The target is a bacterial HhH-GPD domain-containing protein.

Target sequence: MQENHLKKLKAKIRRVTSLLERAYGIPRRERRGDPLDVLIQTILSQNTNDRNRDLAYDRLKARFPFWKDILRAKTGEIARAIRPGGLANQKAKRIRDLLQWIEDRQGEIELYFLRKMGSEEIQETFGTLKGIGPKTLACLLLFGLGREAFPVDTHILRIGKRLGFIPERLDAEKAHPWMVPLVPKGKSLSLHLNLIQFGRSICRAKNPKCEFCFLRGECLYVRRAVHRDHQAN

Starting nanobody (both chains are numbered sequentially, without an antibody numbering scheme): QVQLQESGGGLVQPGGSLRLSCAASGSIVSRSLVGWYRQAPGKQREPVAISFPGDRIIYAEPVKGRFTISRDNAQNKVYLQMNSLKPEDTAVYYCWLNALGSTPESWGQGTQVTVSS

Computed backbone of the complex, before any changes:
Amino acid sequence: MQENHLKKLKAKIRRVTSLLERAYGIPRRERRGDPLDVLIQTILSQNTNDRNRDLAYDRLKARFPFWKDILRAKTGEIARAIRPGGLANQKAKRIRDLLQWIEDRQGEIELYFLRKMGSEEIQETFGTLKGIGPKTLACLLLFGLGREAFPVDTHILRIGKRLGFIPERLDAEKAHPWMVPLVPKGKSLSLHLNLIQFGRSICRAKNPKCEFCFLRGECLYVRRAVHRDHQAN
Amino acid sequence: QVQLQESGGGLVQPGGSLRLSCAASGSIVSRSLVGWYRQAPGKQREPVAISFPGDRIIYAEPVKGRFTISRDNAQNKVYLQMNSLKPEDTAVYYCWLNALGSTPESWGQGTQVTVSS
């Protein structure tokens, strides 16, 4: 029974992946991400929007052009630079601790050595660092190293629940490990980026454009809406 | 913010054809969701055709088989070929673009299409 359900979910997600690629194309990696930049940006993105994260990152790099300068700075100086991103004191400590850990381990503040490590080894290595959670690691693996990982954001969570491939009870943190075995091999970047674009353009949180939705045939949300209308008095 | 300018509207007899054009500022059409909406007098603006940056196109039911949306990514333009026009196609036609990032959607100012004897 659960194996049969898993097969149905995989088939659904393969169809969704294909339809999204036909609509949005197969995304190209815009740049080969520096793994350290990806980690820093992911830390800055916590509990904030894209605009404030980008501003915090730009201010951080303007104030500290070299990562090593951050190790010499007081946490308060780091926090002031990244204040637009929110949670500045927590994020500043996490960033400094991360950079110190890297320098202690490698003698240099860079993460290119991760390219020689397996994804499981990376997860074990970084899993012991406070402030580095499953989503942060998934972003590192996917965007920094080009591996098969599947970070779940608010768009993907909403769409997954609406289409019926993410259970309603799951939050984003639990939806990440739920999705990993369901994503077609080699399609993690494509599905991730295209679901986000779909969520911004069509399957919006407010006033989804269901009349333009090419995923209506896969959509539990649309099916439930039609059912309610037929039962209305 | 992307600027959109429609052209090609006008008066045409039933059964006739028109081709609408929409020029977009910047080199953005190739990666954008583009489309056409229309608004008839006294009615709400309604979708006509949507073209995705891949090869997916969705048409409203009343225009299927008669209208064709296309894009010229190199010239950053969107077209709507309208054939077998009917009086009920009379409306102001709006070009629409969604850049698929954090950028809000953009609308043209509209071009009048009138189908009358």
């Amino acid at each position: 029974m659960q194996e049969n359900h898993l097969k149905k979910l995989k088939a659904k997600i393969r169809r969704v992946t294909s339809l999204l690629e036909r609509a949005y194309g197969i995304p190209r990696r815009e740049r080969r991400g520096d793994p350290l930049d990806v980690l820093i940006q992911t830390i800055l993105s916590q509990n904030t929007n894209d605009r404030n994260r980008d501003l915090a990152y730009d201010r951080l790099k303007a104030r500290f052009p070299f990562w090593k300068d951050i190790l010499r700075a007081k946490t308060g100086e780091i926090a002031r630079a990244i204040r637009p991103g929110g949670l500045a004191n927590q994020k500043a400590k996490r960033i400094r601790d991360l950079l110190q850990w890297i320098e202690d381990r490698q003698g240099e503040i860079e993460l290119y050595f991760l390219r020689k490590m397996g994804s499981e080894e990376i997860q074990e290595t970084f899993g012991t660092l406070k402030g580095i959670g499953p989503k942060t690691l998934a972003c590192l693996l996917l965007f920094g190293l080009g591996r098969e990982a599947f970070p779940v954001d608010t768009h993907i969570l909403r769409i997954g629940k609406r289409l019926g491939f993410i259970p309603e009870r799951l939050d984003a943190e639990k939806a990440h490990p739920w999705m990993v075995p369901l994503v077609p091999k080699g399609k993690s970047l494509s599905l991730h980026l295209n679901l986000i674009q779909f969520g911004r353009s069509i399957c919006r949180a407010k006033n989804p454009k269901c009349e333009f939705c090419f995923l209506r045939g896969e959509c539990l949300y649309v099916r439930r809406a039609v059912h309610r209308d037929h039962q209305a008095n | 913010q992307v600027q959109l300018q429609e052209s090609g509207g006008g008066l045409v007899q039933p059964g006739g054809s028109l081709r609408l054009s929409c020029a977009a500022s910047g080199s953005i059409v190739s990666r954008s969701l583009v489309g056409w909406y229309r608004q008839a007098p006294g009615k709400q603006r309604e979708p006509v055709a949507i073209s995705f940056p891949g090869d997916r196109i969705i048409y409203a039911e009343p225009v299927k088989g008669r209208f064709t949306i296309s894009r010229d990514n190199a010239q950053n333009k969107v077209y709507l070929q309208m054939n077998s026009l009917k009086p009920e196609d009379t409306a102001v036609y709006y070009c629409w673009l969604n850049a698929l990032g954090s950028t809000p959607e953009s609308w043209g100012q509209g071009t009048q299409v009138t189908v009358s004897s």

All structures and binding changes described here come from computer prediction rather than laboratory measurement.

## Step 1: D55W

In the binder's CDR2, Asp55 forms a salt bridge and a backbone-to-backbone hydrogen bond with target Arg22. What happens when D55W puts a large aromatic side chain here?

Prediction: Binding is weaker, and the complex can no longer be modelled with confidence. Tryptophan may be too bulky or too hydrophobic for this polar spot. Asp55 stays.

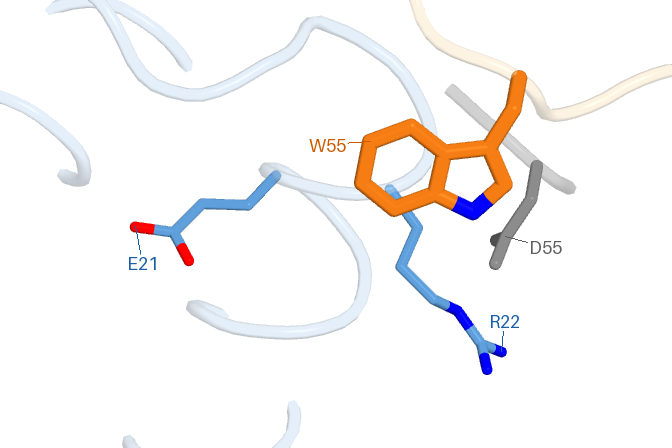
D55W beside target Glu21 and Arg22, with the old side chain in gray, the new one in orange and target residues in blue. These views use one predicted model apiece and draw its polar contacts as dashes; only those that persist from model to model count as bonds in the text.

## Step 2: F52M

Binder Phe52, also in CDR2, rests against target Ala23, Tyr24, Ile202 and Phe214. Can F52M fill this hydrophobic patch with a flexible chain?

Prediction: The substitution is highly damaging, leaving no reliable binding pose. Methionine is nonpolar too, so the patch probably needs the broad, rigid face of an aromatic ring. The baseline is unchanged.

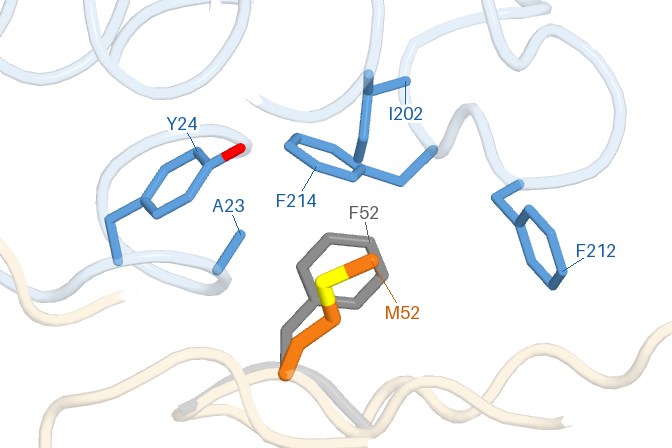
F52M among target Ala23, Tyr24, Ile202, Phe212 and Phe214.

## Step 3: F52P

F52P offers the same patch a different kind of ring. How does proline compare with the binder's Phe52?

Prediction: Binding is much weaker, and the nanobody's placement is again uncertain. Proline's small ring probably cannot span the surface from target Tyr24 to Phe214, and its constrained backbone may distort CDR2. Phe52 is kept.

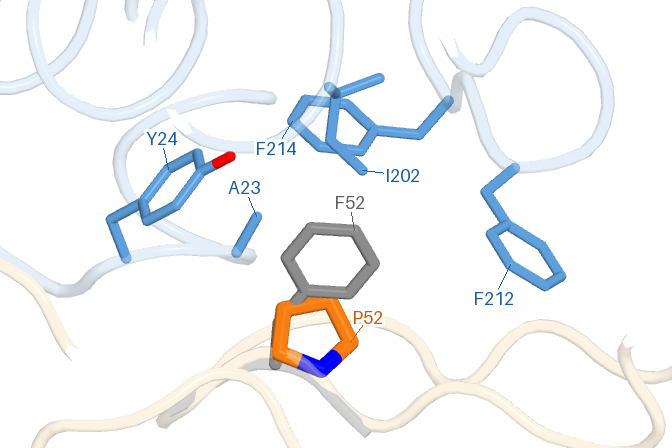
F52P laid onto the baseline pose, with target Ala23, Tyr24, Ile202, Phe212 and Phe214.

## Step 4: D55E

D55E keeps the negative charge that binder Asp55 presents to target Arg22 but extends it by one carbon. Does the length matter?

Prediction: The change is tolerated, with binding about the same. Glu55 retains the backbone hydrogen bond to Arg22 but loses the salt bridge. That bridge therefore seems dispensable, which points to bulk or hydrophobicity as tryptophan's problem. With nothing gained, the baseline keeps Asp55.

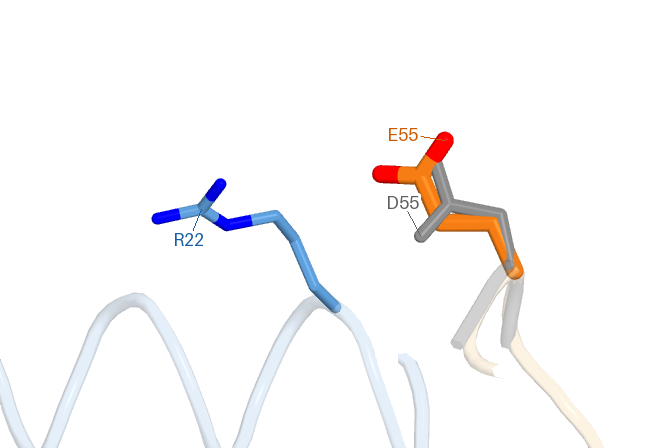
D55E next to target Arg22.

## Step 5: I50V/F52K

Binder Ile50 in CDR2 leans on target Phe212, close to the patch that Phe52 covers. What does I50V/F52K do by shortening the first side chain and giving the second a charge?

Prediction: Together they are severely damaging, and no dependable pose emerges. Lysine in a nonpolar patch is a plausible cause, given the other Phe52 replacements, but valine's share cannot be separated out. Neither is adopted.

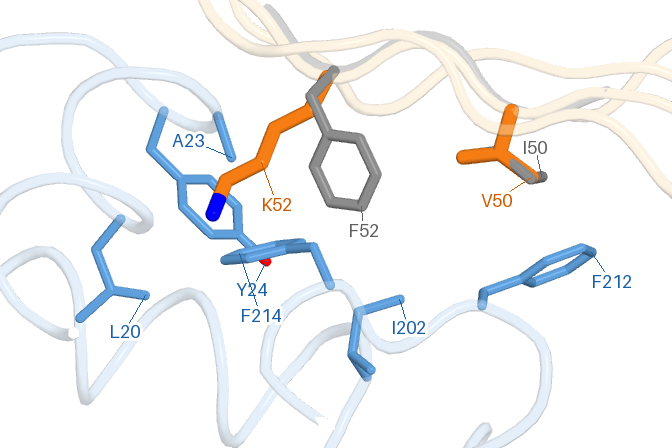
I50V/F52K laid onto the baseline pose, with target Leu20, Ala23, Tyr24, Ile202, Phe212 and Phe214.

## Step 6: W96Q

Trp96, in the binder's CDR3, only grazes target Lys209. Can the smaller, polar glutamine of W96Q take its place?

Prediction: Binding is far weaker, with no trustworthy model of the complex. So light a contact does not explain the loss. The tryptophan may instead support CDR3 or neighboring binder side chains, and it remains in the baseline.

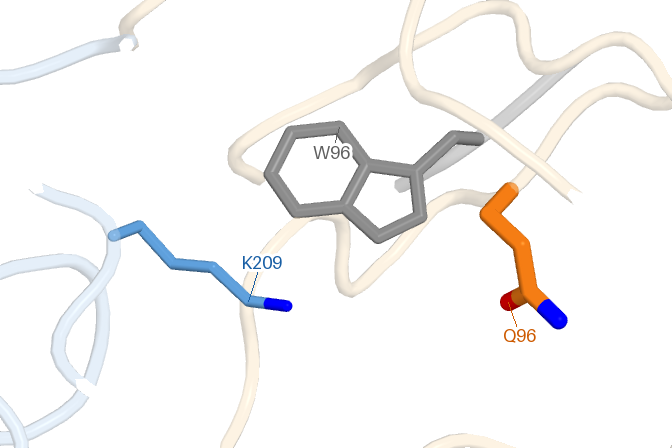
W96Q near target Lys209.

## Step 7: G101A

Binder Gly101 in CDR3 makes only faint contact with target Arg200. What is the effect of the methyl group added by G101A?

Prediction: The substitution is tolerated and leaves binding essentially level. Ala101 brushes Arg200 just as glycine does, suggesting room for a methyl group but little for it to grip. Gly101 is retained.

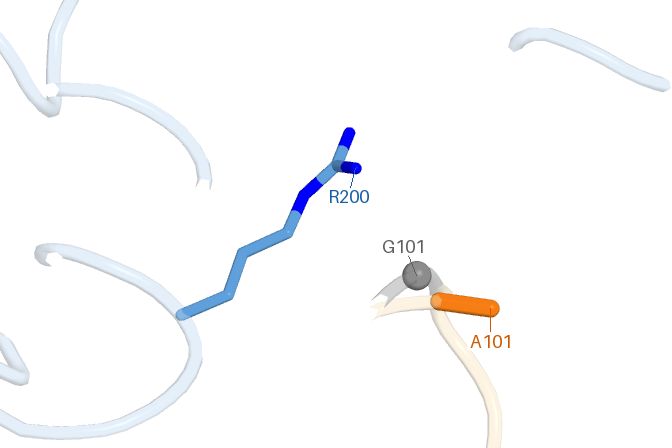
G101A near target Arg200.

## Step 8: N98T

Asn98 in the binder's CDR3 sits against Ser201, on a target helix. How does N98T, which brings in another small polar residue, fare?

Prediction: Binding weakens and the pose becomes doubtful. Threonine branches close to the backbone and reaches less far than asparagine, so it may meet Ser201 poorly or strain the loop. The baseline stands.

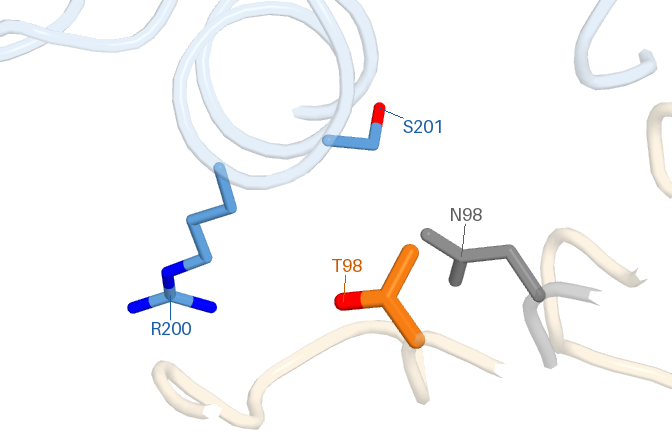
N98T beside target Arg200 and Ser201.

## Step 9: N98H

N98H replaces the same binder asparagine, the one touching target Ser201, with a polar ring. What does histidine do here?

Prediction: This substitution is advantageous. His98 keeps the contact with Ser201 and also reaches target Arg200. A flat, longer side chain seems to cover more of this polar helix surface, consistent with the loss seen for the shorter threonine. N98H joins the baseline.

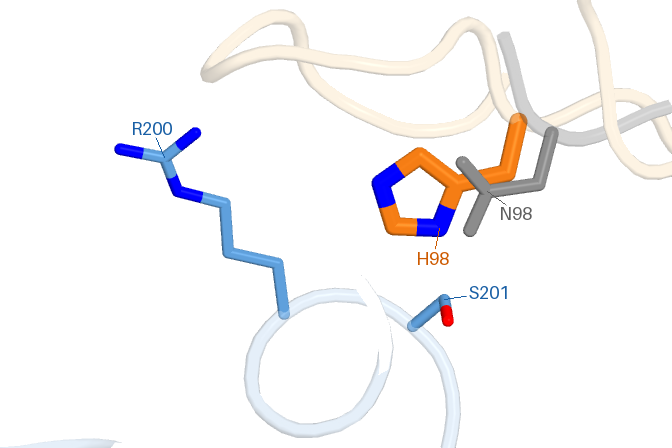
N98H beside target Arg200 and Ser201.

## Step 10: R31Y

Binder Arg31, in CDR1, has no persistent contact with the target. What follows when R31Y trades it for an aromatic residue?

Prediction: Binding is much weaker than for the new baseline, and the nanobody cannot be placed confidently. The interface contacts offer no explanation, though an effect on the shape of CDR1 is possible. Arg31 stays.

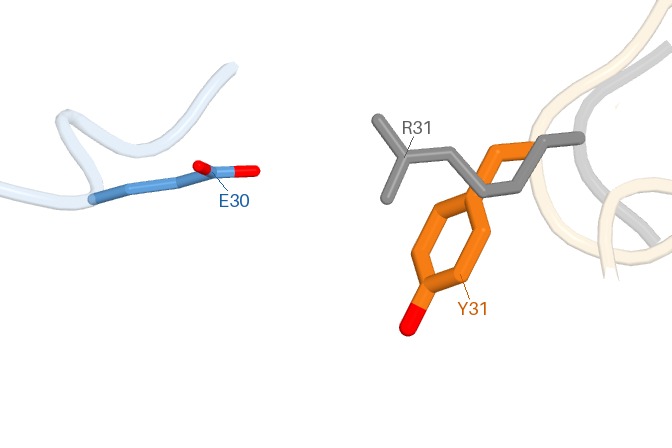
R31Y shown with target Glu30.

## Step 11: R31W

R31W tries a larger ring system in place of the same binder arginine, which has no steady target partner. Does tryptophan behave differently from tyrosine?

Prediction: It too is highly damaging and yields no convincing pose. Both variants remove a positive charge and add a rigid ring, and either could be responsible. A residue without lasting contacts is not necessarily free to change, and Arg31 is kept.

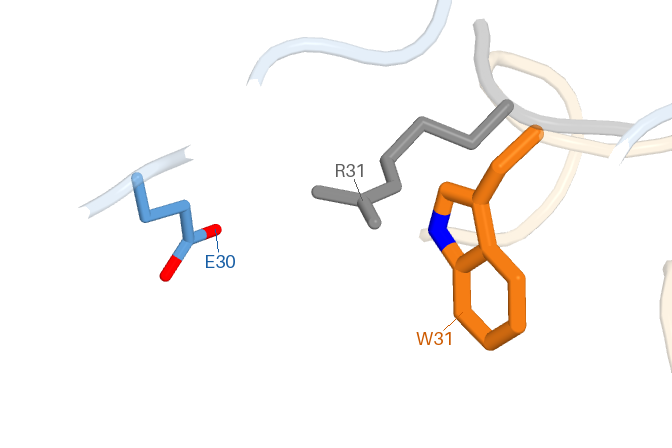
R31W shown with target Glu30.

## Step 12: L33F/R56N

In the current baseline, binder Leu33 in CDR1 nestles against target Tyr24 and Ser201. Binder Arg56 in CDR2 touches target Ala23 and lies near the like charge of target Arg22. How does L33F/R56N fare, enlarging one side chain and neutralizing the other?

Prediction: Binding drops sharply, and the modelled arrangement is unreliable. Phenylalanine may crowd the space that leucine fills, or asparagine may suit the nonpolar Ala23 poorly. The pair does not reveal which matters, and both are dropped.

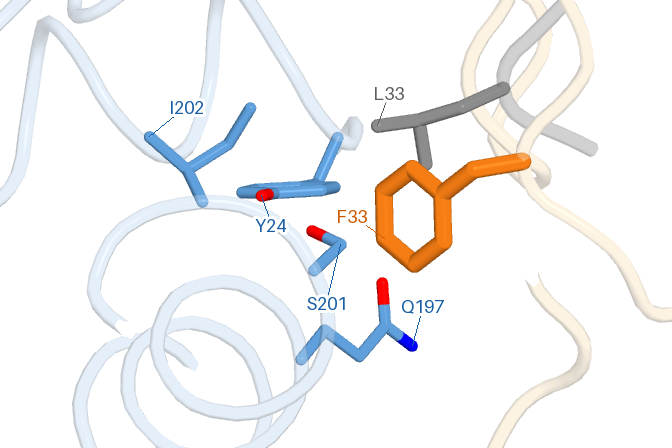
L33F among target Tyr24, Gln197, Ser201 and Ile202.

## Step 13: I50R

I50R puts a long, positively charged side chain where binder Ile50 meets target Phe212. Can arginine work against this aromatic ring?

Prediction: The substitution is very damaging, with no credible pose. Arginine can stack on aromatic rings, but here it probably forces bulk and charge into a snug nonpolar contact. The baseline keeps Ile50.

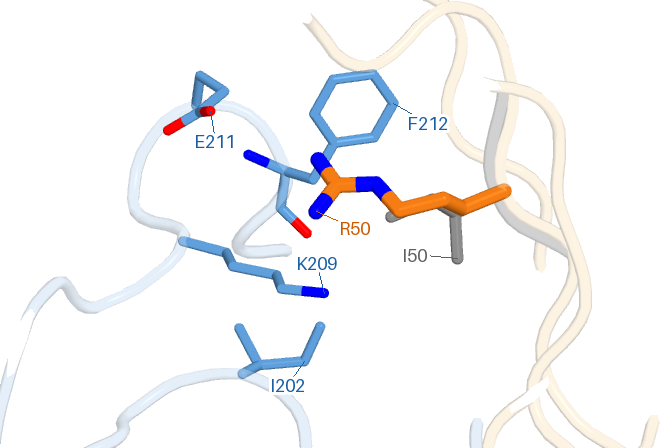
I50R laid onto the baseline pose, with target Ile202, Lys209, Glu211 and Phe212.

## Step 14: R56L

Binder Arg56 still touches target Ala23, with its positive charge close to target Arg22. What happens when R56L makes this position hydrophobic?

Prediction: Binding is stronger. Leu56 lies against target Arg22, Ala23 and Phe214, and its backbone hydrogen-bonds to that of Arg22. The gain likely combines relief of charge repulsion with better nonpolar contact, which the asparagine in step 12 would not supply as well. R56L is carried forward alongside N98H.

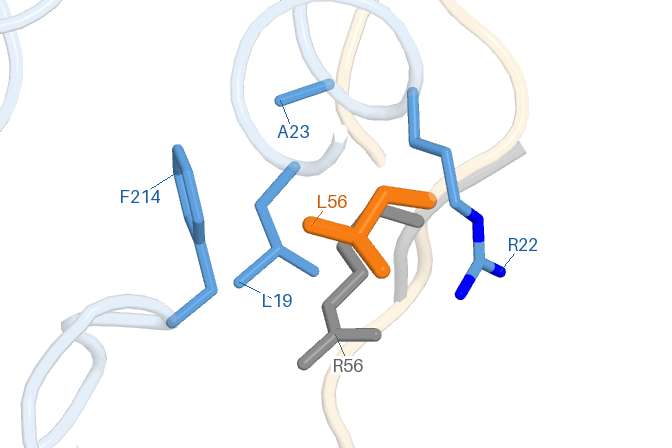
R56L among target Leu19, Arg22, Ala23 and Phe214.

## Step 15: I58G/E105D

Binder Ile58 in CDR2 contacts target Phe212 and Phe214, while binder Glu105 in CDR3 forms salt bridges with target Arg204 and Lys209, both in a loop. What comes of I58G/E105D, which removes the first side chain and shortens the second?

Prediction: The pair is advantageous. Gly58 has no lasting target contact, and Asp105 keeps only the bridge to Arg204. Elsewhere, binder framework residue Pro47 gains contact with target Glu211, while Leu56 loses its backbone hydrogen bond to Arg22. These contacts do not readily explain the gain, although the nanobody may settle slightly differently. Neither substitution can be credited alone, and both enter the baseline.

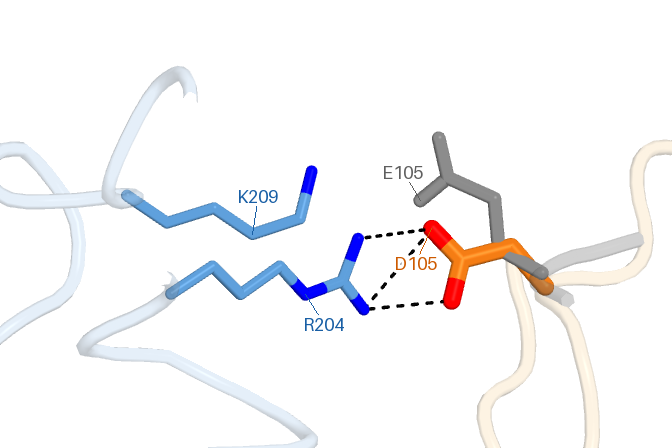
E105D with target Arg204 and Lys209.

## What the predictions favor

The best design carries R56L/I58G/N98H/E105D. Its interface is modelled with confidence, and its predicted binding is much stronger than the starting nanobody's.

Final sequence: QVQLQESGGGLVQPGGSLRLSCAASGSIVSRSLVGWYRQAPGKQREPVAISFPGDLIGYAEPVKGRFTISRDNAQNKVYLQMNSLKPEDTAVYYCWLHALGSTPDSWGQGTQVTVSS

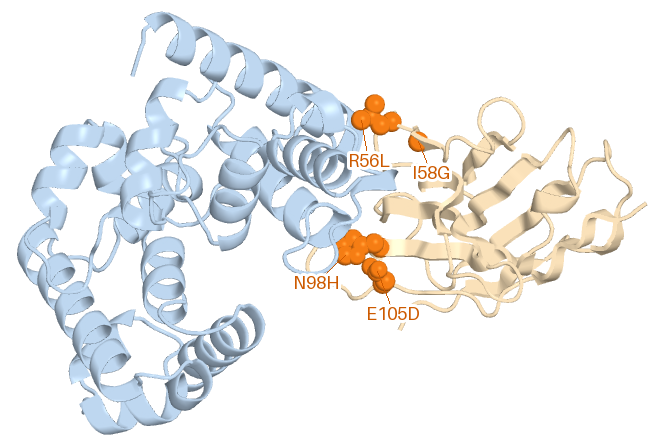
The whole final complex, with the target in pale blue, the binder in pale orange and the side chains that differ from the start as orange spheres.

The predictions favor nonpolar cover for the target surface formed by Ala23, Tyr24, Ile202, Phe212 and Phe214. Binder Phe52 supplies an aromatic ring at its center, flanked by the aliphatic Leu33, Ile50 and Leu56. Binder Pro53 and Leu100 add contact with Tyr24, and framework Tyr37 and Pro47 with Phe212.

Around this patch, the target's basic residues appear to suit neutral or acidic partners. Near Arg22, that means leucine at binder position 56 and either aspartate or glutamate at 55, beside a backbone hydrogen bond from binder Gly54 to target Ala23. In the final model, binder His98 touches target Ser201 and hydrogen-bonds to Arg204, which also pairs with binder Asp105. Target Lys209 meets binder Tyr37 and Trp96. Binder position 101 accepts glycine or alanine, and position 58 can do without a side chain, at least alongside Asp105.

On the binder, the predictions argue against methionine or proline at 52, arginine at 50, tryptophan at 55 and threonine at 98, as well as the pairs I50V/F52K and L33F/R56N. They also favor keeping Arg31 and Trp96, whose replacements are predicted to be far more damaging than their contacts would suggest.